# Designing a minibinder against a NUDIX domain protein

The target, a NUDIX domain-containing protein from the Terrabacteria group, presents a chemically mixed site. Aromatic and aliphatic side chains lie among carboxylates, proline-rich loops and exposed backbone. A binder must cover the greasy patches while leaving the polar groups either a partner or access to water.

Target sequence: MANNDILFHTPAGIFSYRVGGILIRDGKVLLQRPPGDPGYAIPGGHVSFGETSQDALAREFKEETGADIRLIRLFCVGENFFPWGEQRCHQIHLYFLVELCDETQIPVDRTFYAYDELEHQRVHLEFSWIPLASLDTITVYPMFLGEKLRHLTDGVELLVYRE

Starting binder, 69 residues in three helices with connecting loops: MDLDGLSDLQLRLVMRAGYWGYRLRKAIENGDDPEDIEALREFFDRAVDYTPSSVRRALREQLGAFLDD

This is the structural model for those sequences.
Amino acid sequence: MANNDILFHTPAGIFSYRVGGILIRDGKVLLQRPPGDPGYAIPGGHVSFGETSQDALAREFKEETGADIRLIRLFCVGENFFPWGEQRCHQIHLYFLVELCDETQIPVDRTFYAYDELEHQRVHLEFSWIPLASLDTITVYPMFLGEKLRHLTDGVELLVYRE
Amino acid sequence: MDLDGLSDLQLRLVMRAGYWGYRLRKAIENGDDPEDIEALREFFDRAVDYTPSSVRRALREQLGAFLDD
Repeated sequence: MANNDILFHTPAGIFSYRVGGILIRDGKVLLQRPPGDPGYAIPGGHVSFGETSQDALAREFKEETGADIRLIRLFCVGENFFPWGEQRCHQIHLYFLVELCDETQIPVDRTFYAYDELEHQRVHLEFSWIPLASLDTITVYPMFLGEKLRHLTDGVELLVYRE
Repeated sequence: MDLDGLSDLQLRLVMRAGYWGYRLRKAIENGDDPEDIEALREFFDRAVDYTPSSVRRALREQLGAFLDD
């Protein structure tokens, strides 16, 4: 009912706490894009008060894709600074490597869509499997992430993005 | 503006609207090419149009007041 997302609009700025799931299959990563937006992002959502980051990711991934996931490990932490109107957003974003519990729950090699109904209007979120080798030909937000996805490391990095 | 009850997708669209609003304002202030300004306006307008009507007017007022002259 009420939105318990950890997202604060304050006079000092906007604080946002998100999680994302990096799902790689057959050399491709699953990315999402809202309608009309030129850039892609890792699937995920805001952490809600009272849940762990891992529970939030499982919930968001299930809601958006219908799929159950297993978290493999934390890949990196993004500290992202970007504008929002006349304000600035300060975002903490955890990126986990994940895998599907059941490979049949989503398409593996074609674009698909999640829908939300809003006042007699369907809003869709596009999900596309993008080859890792092609990430330098598209825009992935935050901008550091495309390179990191092409060169996965074993350790956890704190990465700072400023725009 | 009241963001209570918005889904995560709806909140993401609100966040994108704010981002594009900033980009559009800077492009206008900087005197960027009209084609680039129009593309940014389309990104901004589209993001706002996909938000709930309950917040859409407030978003245009908060983000677009300096852009609609």

The structures and every shift in binding described here come from computation, not measurement. Each design is compared with the parent sequence, the best one so far. Replacements are always in the binder, and target residues are labelled as such.

Design 1. L6F+L11F ranks worse than the starting sequence. In the parent, the backbone of loop residue L6 hydrogen-bonds to target N3, while L11 in helix 1 rests against target D5 and L7. The variant cannot be placed reliably on the target. The larger rings may crowd this edge, though either replacement could be responsible.

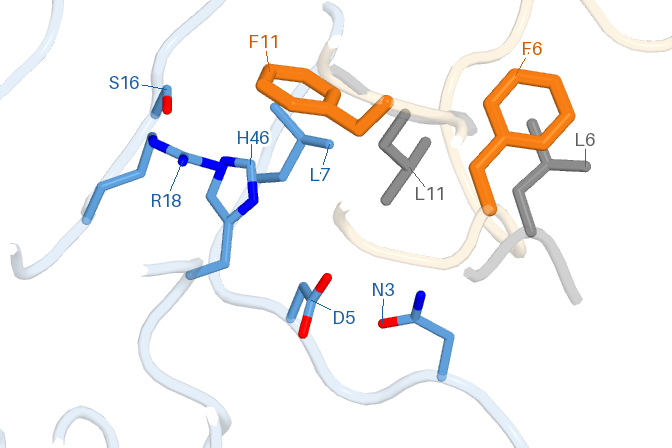
L6F+L11F near target N3, D5 and L7, with old side chains in gray, new ones in orange and target residues in blue. Each close-up shows one of several predicted models, with close polar atoms joined by dashes; the description keeps to bonds found in a majority of the models.

Design 2. R46E is predicted to be very harmful. R46, in helix 2, lies against target G36, and with glutamate there no dependable complex emerges. Target D37 is next along that loop, so reversing the charge plausibly introduces repulsion.

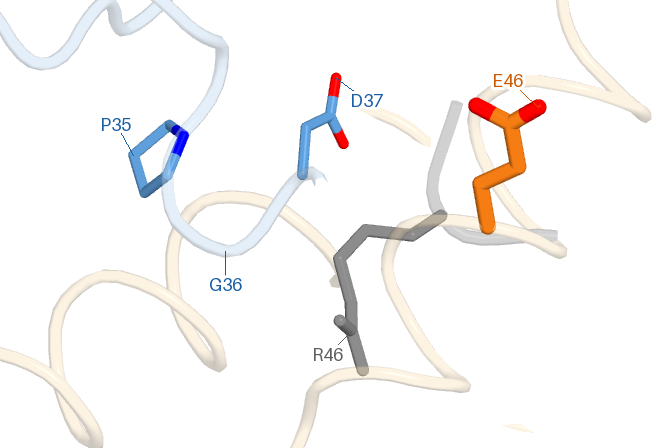
R46E beside target P35, G36 and D37.

Design 3. With L11G+R16K, the modelled interaction gets much weaker. Glycine removes the side chain that covers target D5 and L7, and it tends to loosen helices. Lysine keeps the charge of R16 but lacks the guanidinium group that forms its salt bridge to target D37. The binding geometry becomes uncertain, and the two effects cannot be separated.

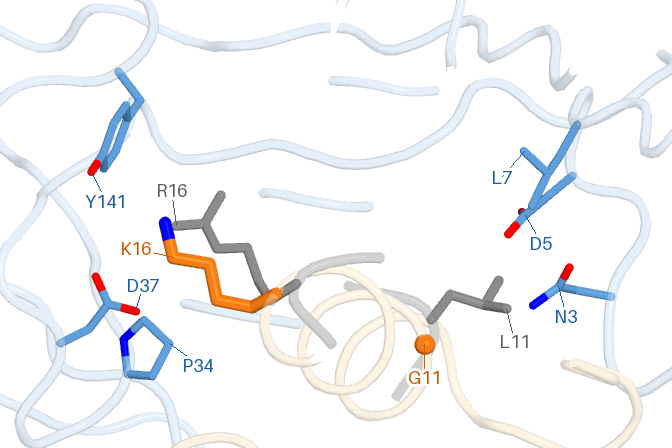
L11G+R16K with target D5, L7, D37 and Y141.

Design 4. R16V+Y19R is predicted to impair binding. Valine cannot form the salt bridge to target D37. Arginine removes a helix 1 tyrosine that lies against target P83 and E163 and hydrogen-bonds to the latter. It might in principle pair with that glutamate, but no trustworthy structure shows it doing so.

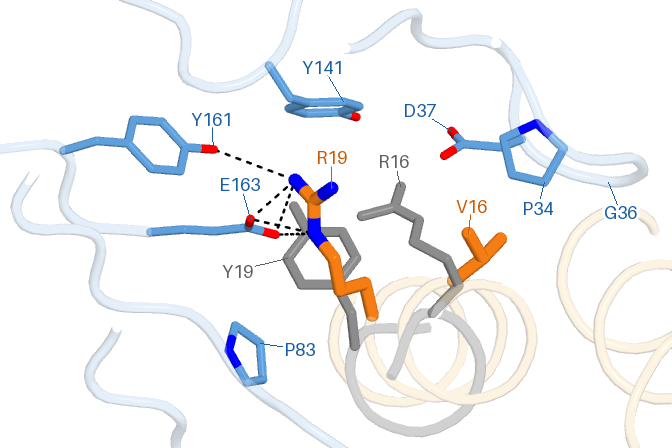
R16V+Y19R with target D37, P83 and E163.

Design 5. F43Y ranks better and joins the parent sequence. Both rings reach from helix 2 to target P38, a familiar pairing of an aromatic face with proline. The added hydroxyl may suit a partly exposed position, but the unchanged contact does not explain the gain.

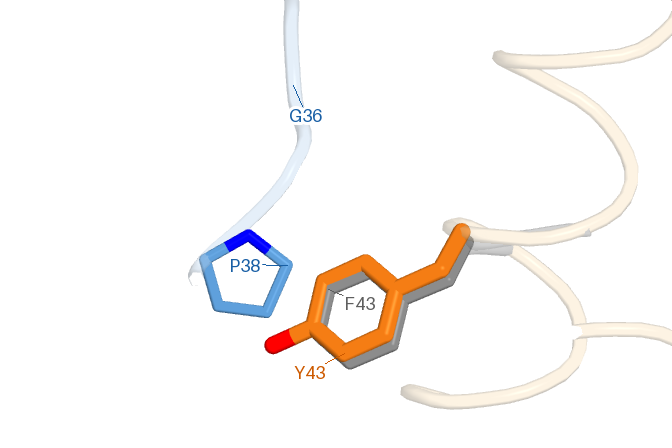
F43Y next to target G36 and P38.

Design 6. Q10F+R12L is predicted to be harmful and is dropped. In helix 1, Q10 only grazes target D116 and L118, whereas F10 covers both, along with target E117 and V123. L12 removes a positive charge near target R18 and meets target P34 and L125. Elsewhere, however, V14 loses its backbone hydrogen bond to target W84, L59 leaves that tryptophan, and M15 leaves target C89. These losses may outweigh the new packing.

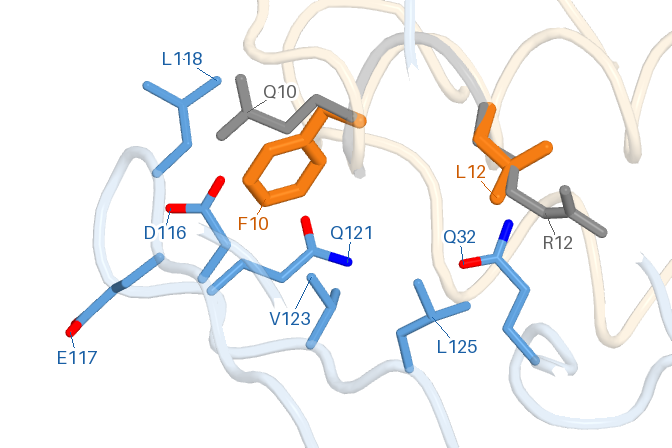
Q10F+R12L among target D116, E117, L118, V123 and L125.

Design 7. L9M+Q10F ranks far worse. The parent's L9 sits against target V123 and L125, beside the lightly engaged Q10. Both new side chains seem reasonable for a hydrophobic patch, yet the binder finds no convincing placement, leaving no contacts to explain the result.

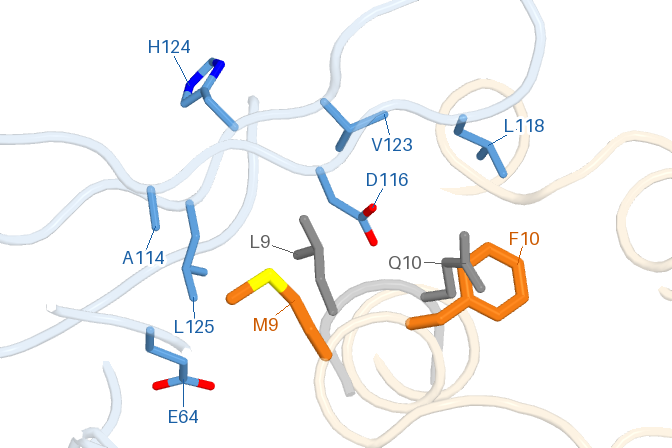
L9M+Q10F laid onto the parent's pose, near target D116, L118, V123 and L125.

Design 8. S7T+M15A is predicted to impair binding severely. T7 keeps the loop's hydrogen bond to target D116. M15 reaches from helix 1 to target F82, W84 and C89, but alanine reaches only the tryptophan. The backbone hydrogen bonds from V14 to target W84 and from G18 to target G85 also disappear. The lost methionine is the likelier cause, although it is not tested alone here.

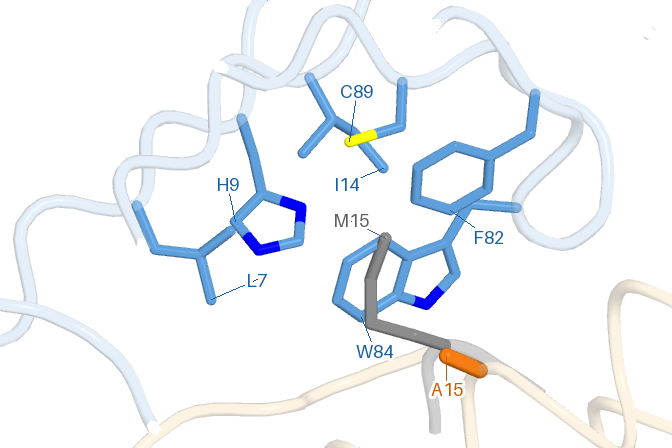
M15A facing target F82, W84 and C89.

Design 9. Q10F+L13F makes the modelled interaction stronger, and both replacements are carried forward. F10 again spreads over target D116, E117, L118 and V123. F13 settles against target P34, P35 and V123, which leucine only brushes, and both R56 and the D49 backbone gain hydrogen bonds to target Q121. The two rings appear to fill loosely packed space along helix 1. Since Q10F also occurs in designs 6 and 7, the accompanying replacement evidently matters.

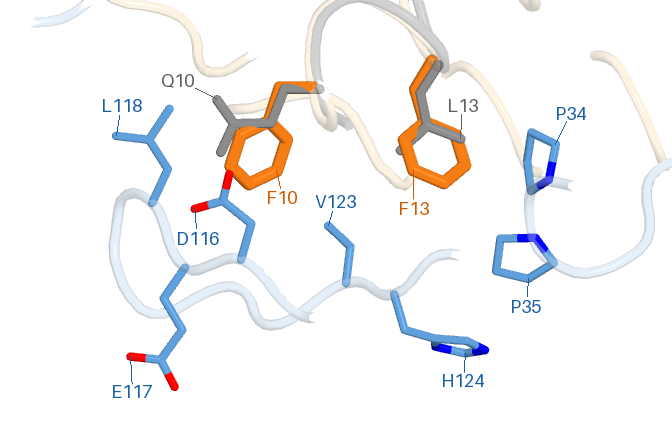
Q10F+L13F with target P34, P35, D116, L118 and V123.

Design 10. P52R+S53N ranks far below the new parent sequence. In the loop after helix 2, P52 contacts target L118, and S53 hydrogen-bonds to target E119 through both backbone and side chain. The variant has no well-defined bound position. Losing proline's rigidity or serine's compact hydroxyl could disturb this turn.

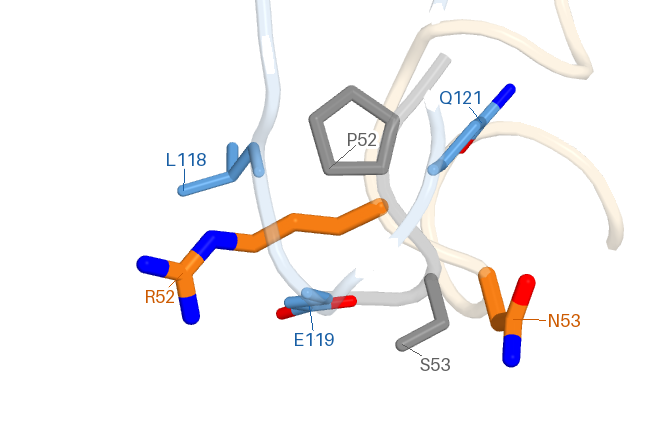
P52R+S53N superimposed on the parent's pose, beside target L118, E119 and Q121.

Design 11. For L6F+S54A, predicted binding falls sharply. L6 offers its backbone to target N3, S54 makes only glancing contact with target E119, and the variant's contacts cannot be read reliably. L6F also appears in design 1, which casts suspicion on it, but the serine could matter for the shape of its own loop.

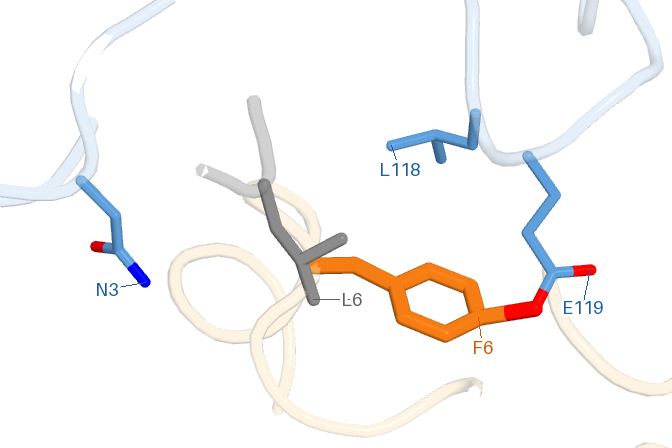
L6F, shown with target N3, L118 and E119.

Design 12. Y50M+T51E is predicted to be strongly harmful. Y50, at the end of helix 2, lies on target P35 and V123, and its backbone hydrogen-bonds to target Q121, which T51 hardly reaches. No credible complex results. Flexible methionine may substitute poorly for the flat ring, or glutamate may unsettle the adjoining loop.

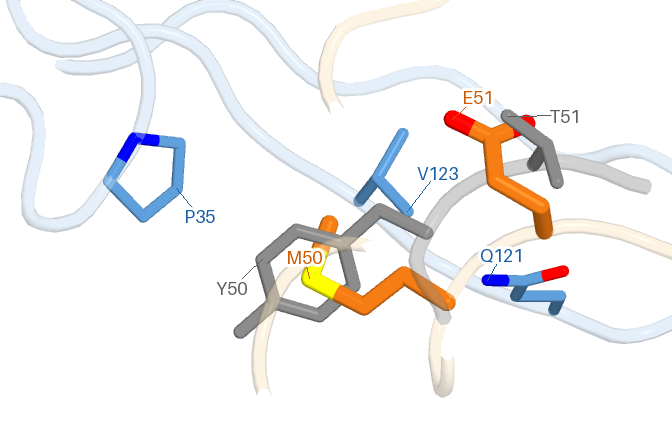
Y50M+T51E laid onto the parent's pose, with target P35, Q121 and V123.

Design 13. R12E+Y19F ranks worse. E12 turns the like-charge encounter with target R18 into a salt bridge, and R23 gains one with target E163. However, F19 rests on target Y141, without tyrosine's packing on target P83 and E163 or its hydrogen bond. The backbone bonds from D49 and Y50 to target Q121 also go. Better charge pairing apparently does not offset the other changes.

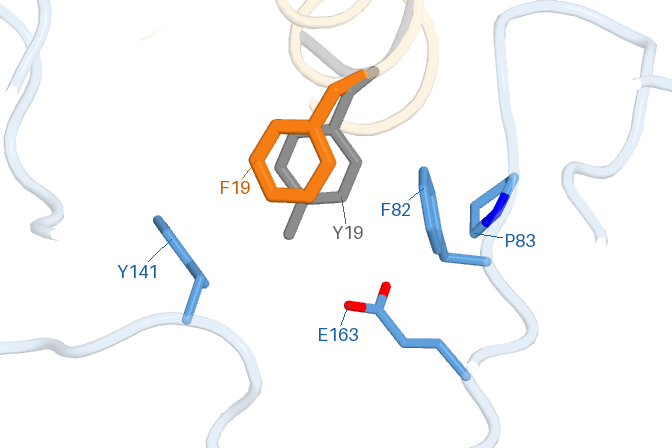
Y19F among target F82, P83, Y141 and E163.

Design 14. The modelled interaction gets far weaker with Y22W+P52Q. In the parent, Y22 of helix 1 touches target P83, and P52 touches target L118. The variant's placement is unresolved. As in design 10, losing the proline may be costly, though the bulkier tryptophan could also contribute.

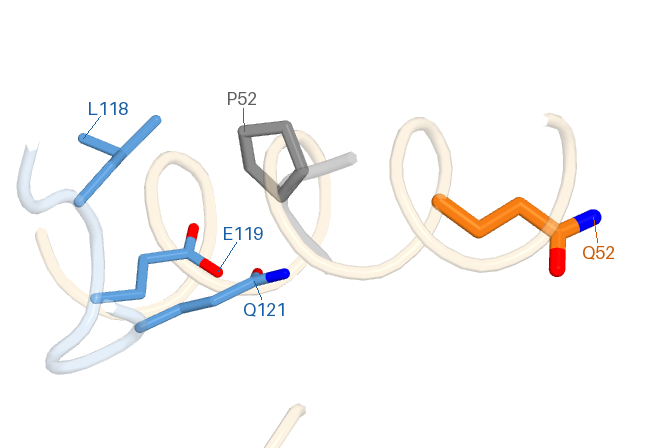
P52Q overlaid on the parent's pose, near target L118, E119 and Q121.

Design 15. R23N is predicted to impair binding greatly. R23 only skims target E163, so direct contact hardly explains why a clear binding mode disappears. Its positive charge may attract the acidic target from a distance, and asparagine is also less suited to helix 1.

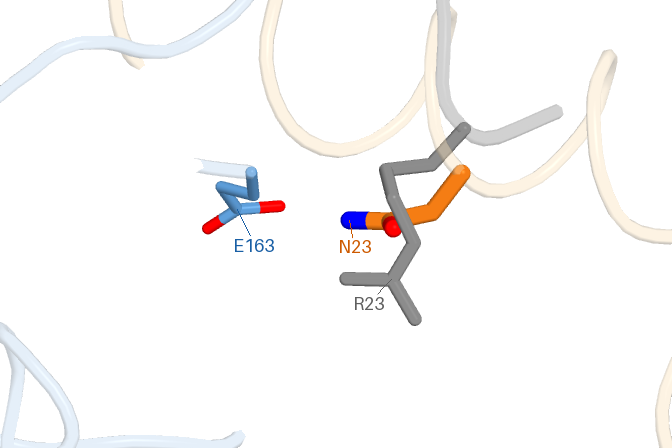
R23N laid onto the parent's pose, beside target E163.

Design 16. L6G+Y19R ranks much worse. Glycine could keep the backbone bond to target N3 but makes the loop more flexible, while arginine again removes the ring lying on target P83 and E163. No reliable arrangement is found. Together with designs 4 and 13, this suggests a preference for Y19, although it is never replaced alone.

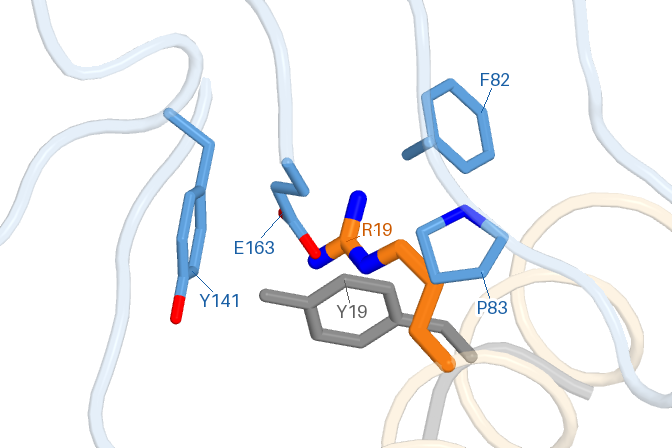
Y19R with target F82, P83, Y141 and E163.

Design 17. L9T+L59F is predicted to be harmful. L9 contacts target Y115, D116, V123, H124 and L125, of which the smaller, polar threonine keeps only D116 and L125. In helix 3, F59 still meets target W84, but Q62 and L63 lose their hold on it. Both an underfilled pocket and crowding around the tryptophan are plausible causes.

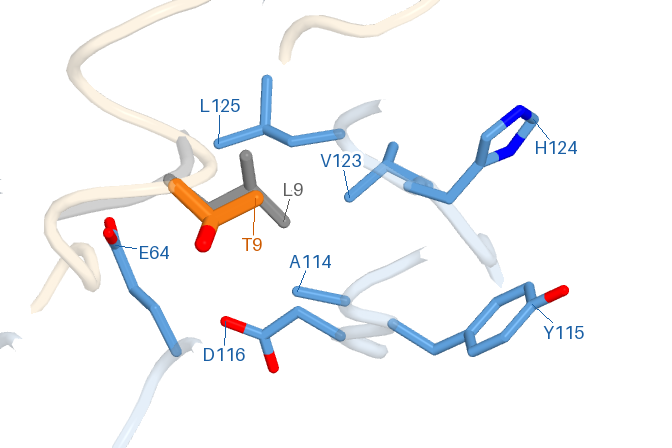
L9T facing target Y115, D116, V123, H124 and L125.

Design 18. L9M+G64E is predicted to improve binding, and both replacements enter the parent sequence. M9 keeps leucine's contacts and extends to target A114, while F13 gains target L125. Position 64 has no persistent target contact before or after, but glutamate may stabilize helix 3 better than glycine, so the credit cannot be assigned. The contrast with design 7, which has M9 and F10 without F13 or E64, suggests that context matters.

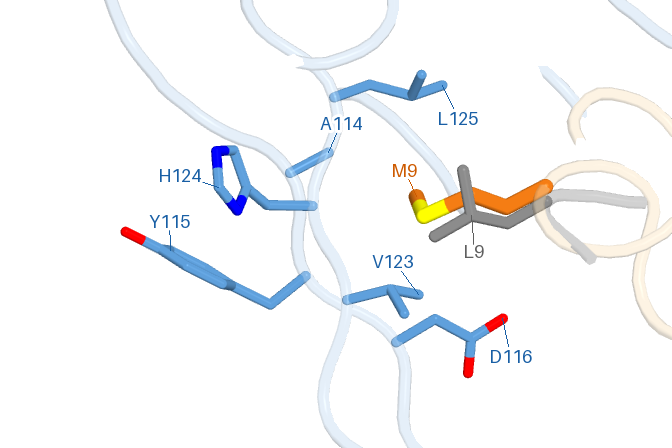
L9M with target A114, Y115, D116, V123 and L125.

Design 19. M15Y ranks worse, so methionine stays. Tyrosine keeps contact with target W84 but trades target F82 and C89 for target L7 and I14, adding a hydrogen bond to target H9. D8 also loses its packing on target E60, and L11 on target D5. The rigid ring probably cannot follow the contour that methionine fills.

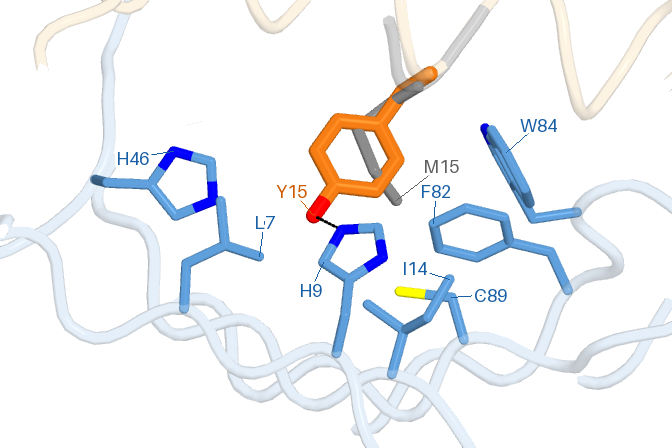
M15Y among target L7, H9, I14, F82, W84 and C89.

The best overall is design 18, which carries L9M+Q10F+L13F+F43Y+G64E. It ranks far better than the start, and its interface is predicted with confidence.

Final sequence: MDLDGLSDMFLRFVMRAGYWGYRLRKAIENGDDPEDIEALREYFDRAVDYTPSSVRRALREQLEAFLDD

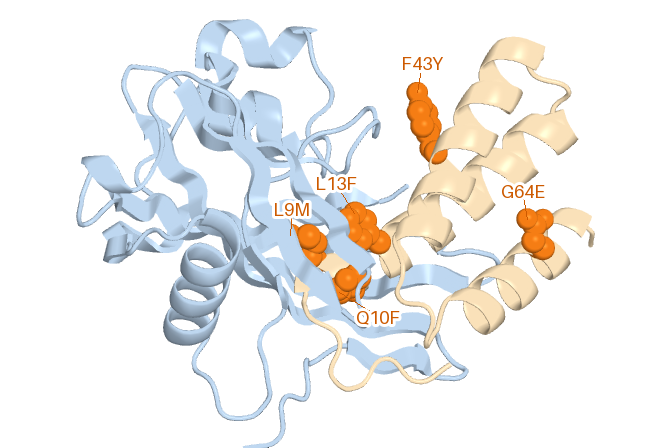
The whole final complex, with the target in pale blue, the binder in pale orange and side chains that differ from the start as orange spheres.

The predictions favor a binder whose first helix carries most of the interface. Around target V123, they favor a long hydrophobic side chain at position 9 together with aromatic rings at 10 and 13. Flexible M15 suits target F82, W84 and C89, beside backbone hydrogen bonds to target W84 and G85. The favored designs keep R16 and W20 as partners for target D37, and Y19 and R23 near target E163.

Beyond that helix, the predictions favor tyrosine at 43 over target P38 and arginine over glutamate at 46. The best design retains Y50 and the T51, P52 and S53 loop, and surrounds target W84 with L59, Q62 and L63. The clearest things to avoid, each tested alone, are glutamate at 46, asparagine at 23 and tyrosine at 15. Paired replacements also caution against shrinking 9 or 15 and against changing L6, L11, R16, Y19 or P52. Even relieving the charge conflict at R12 brings no net predicted gain in the pairs tried, where established contacts are lost elsewhere.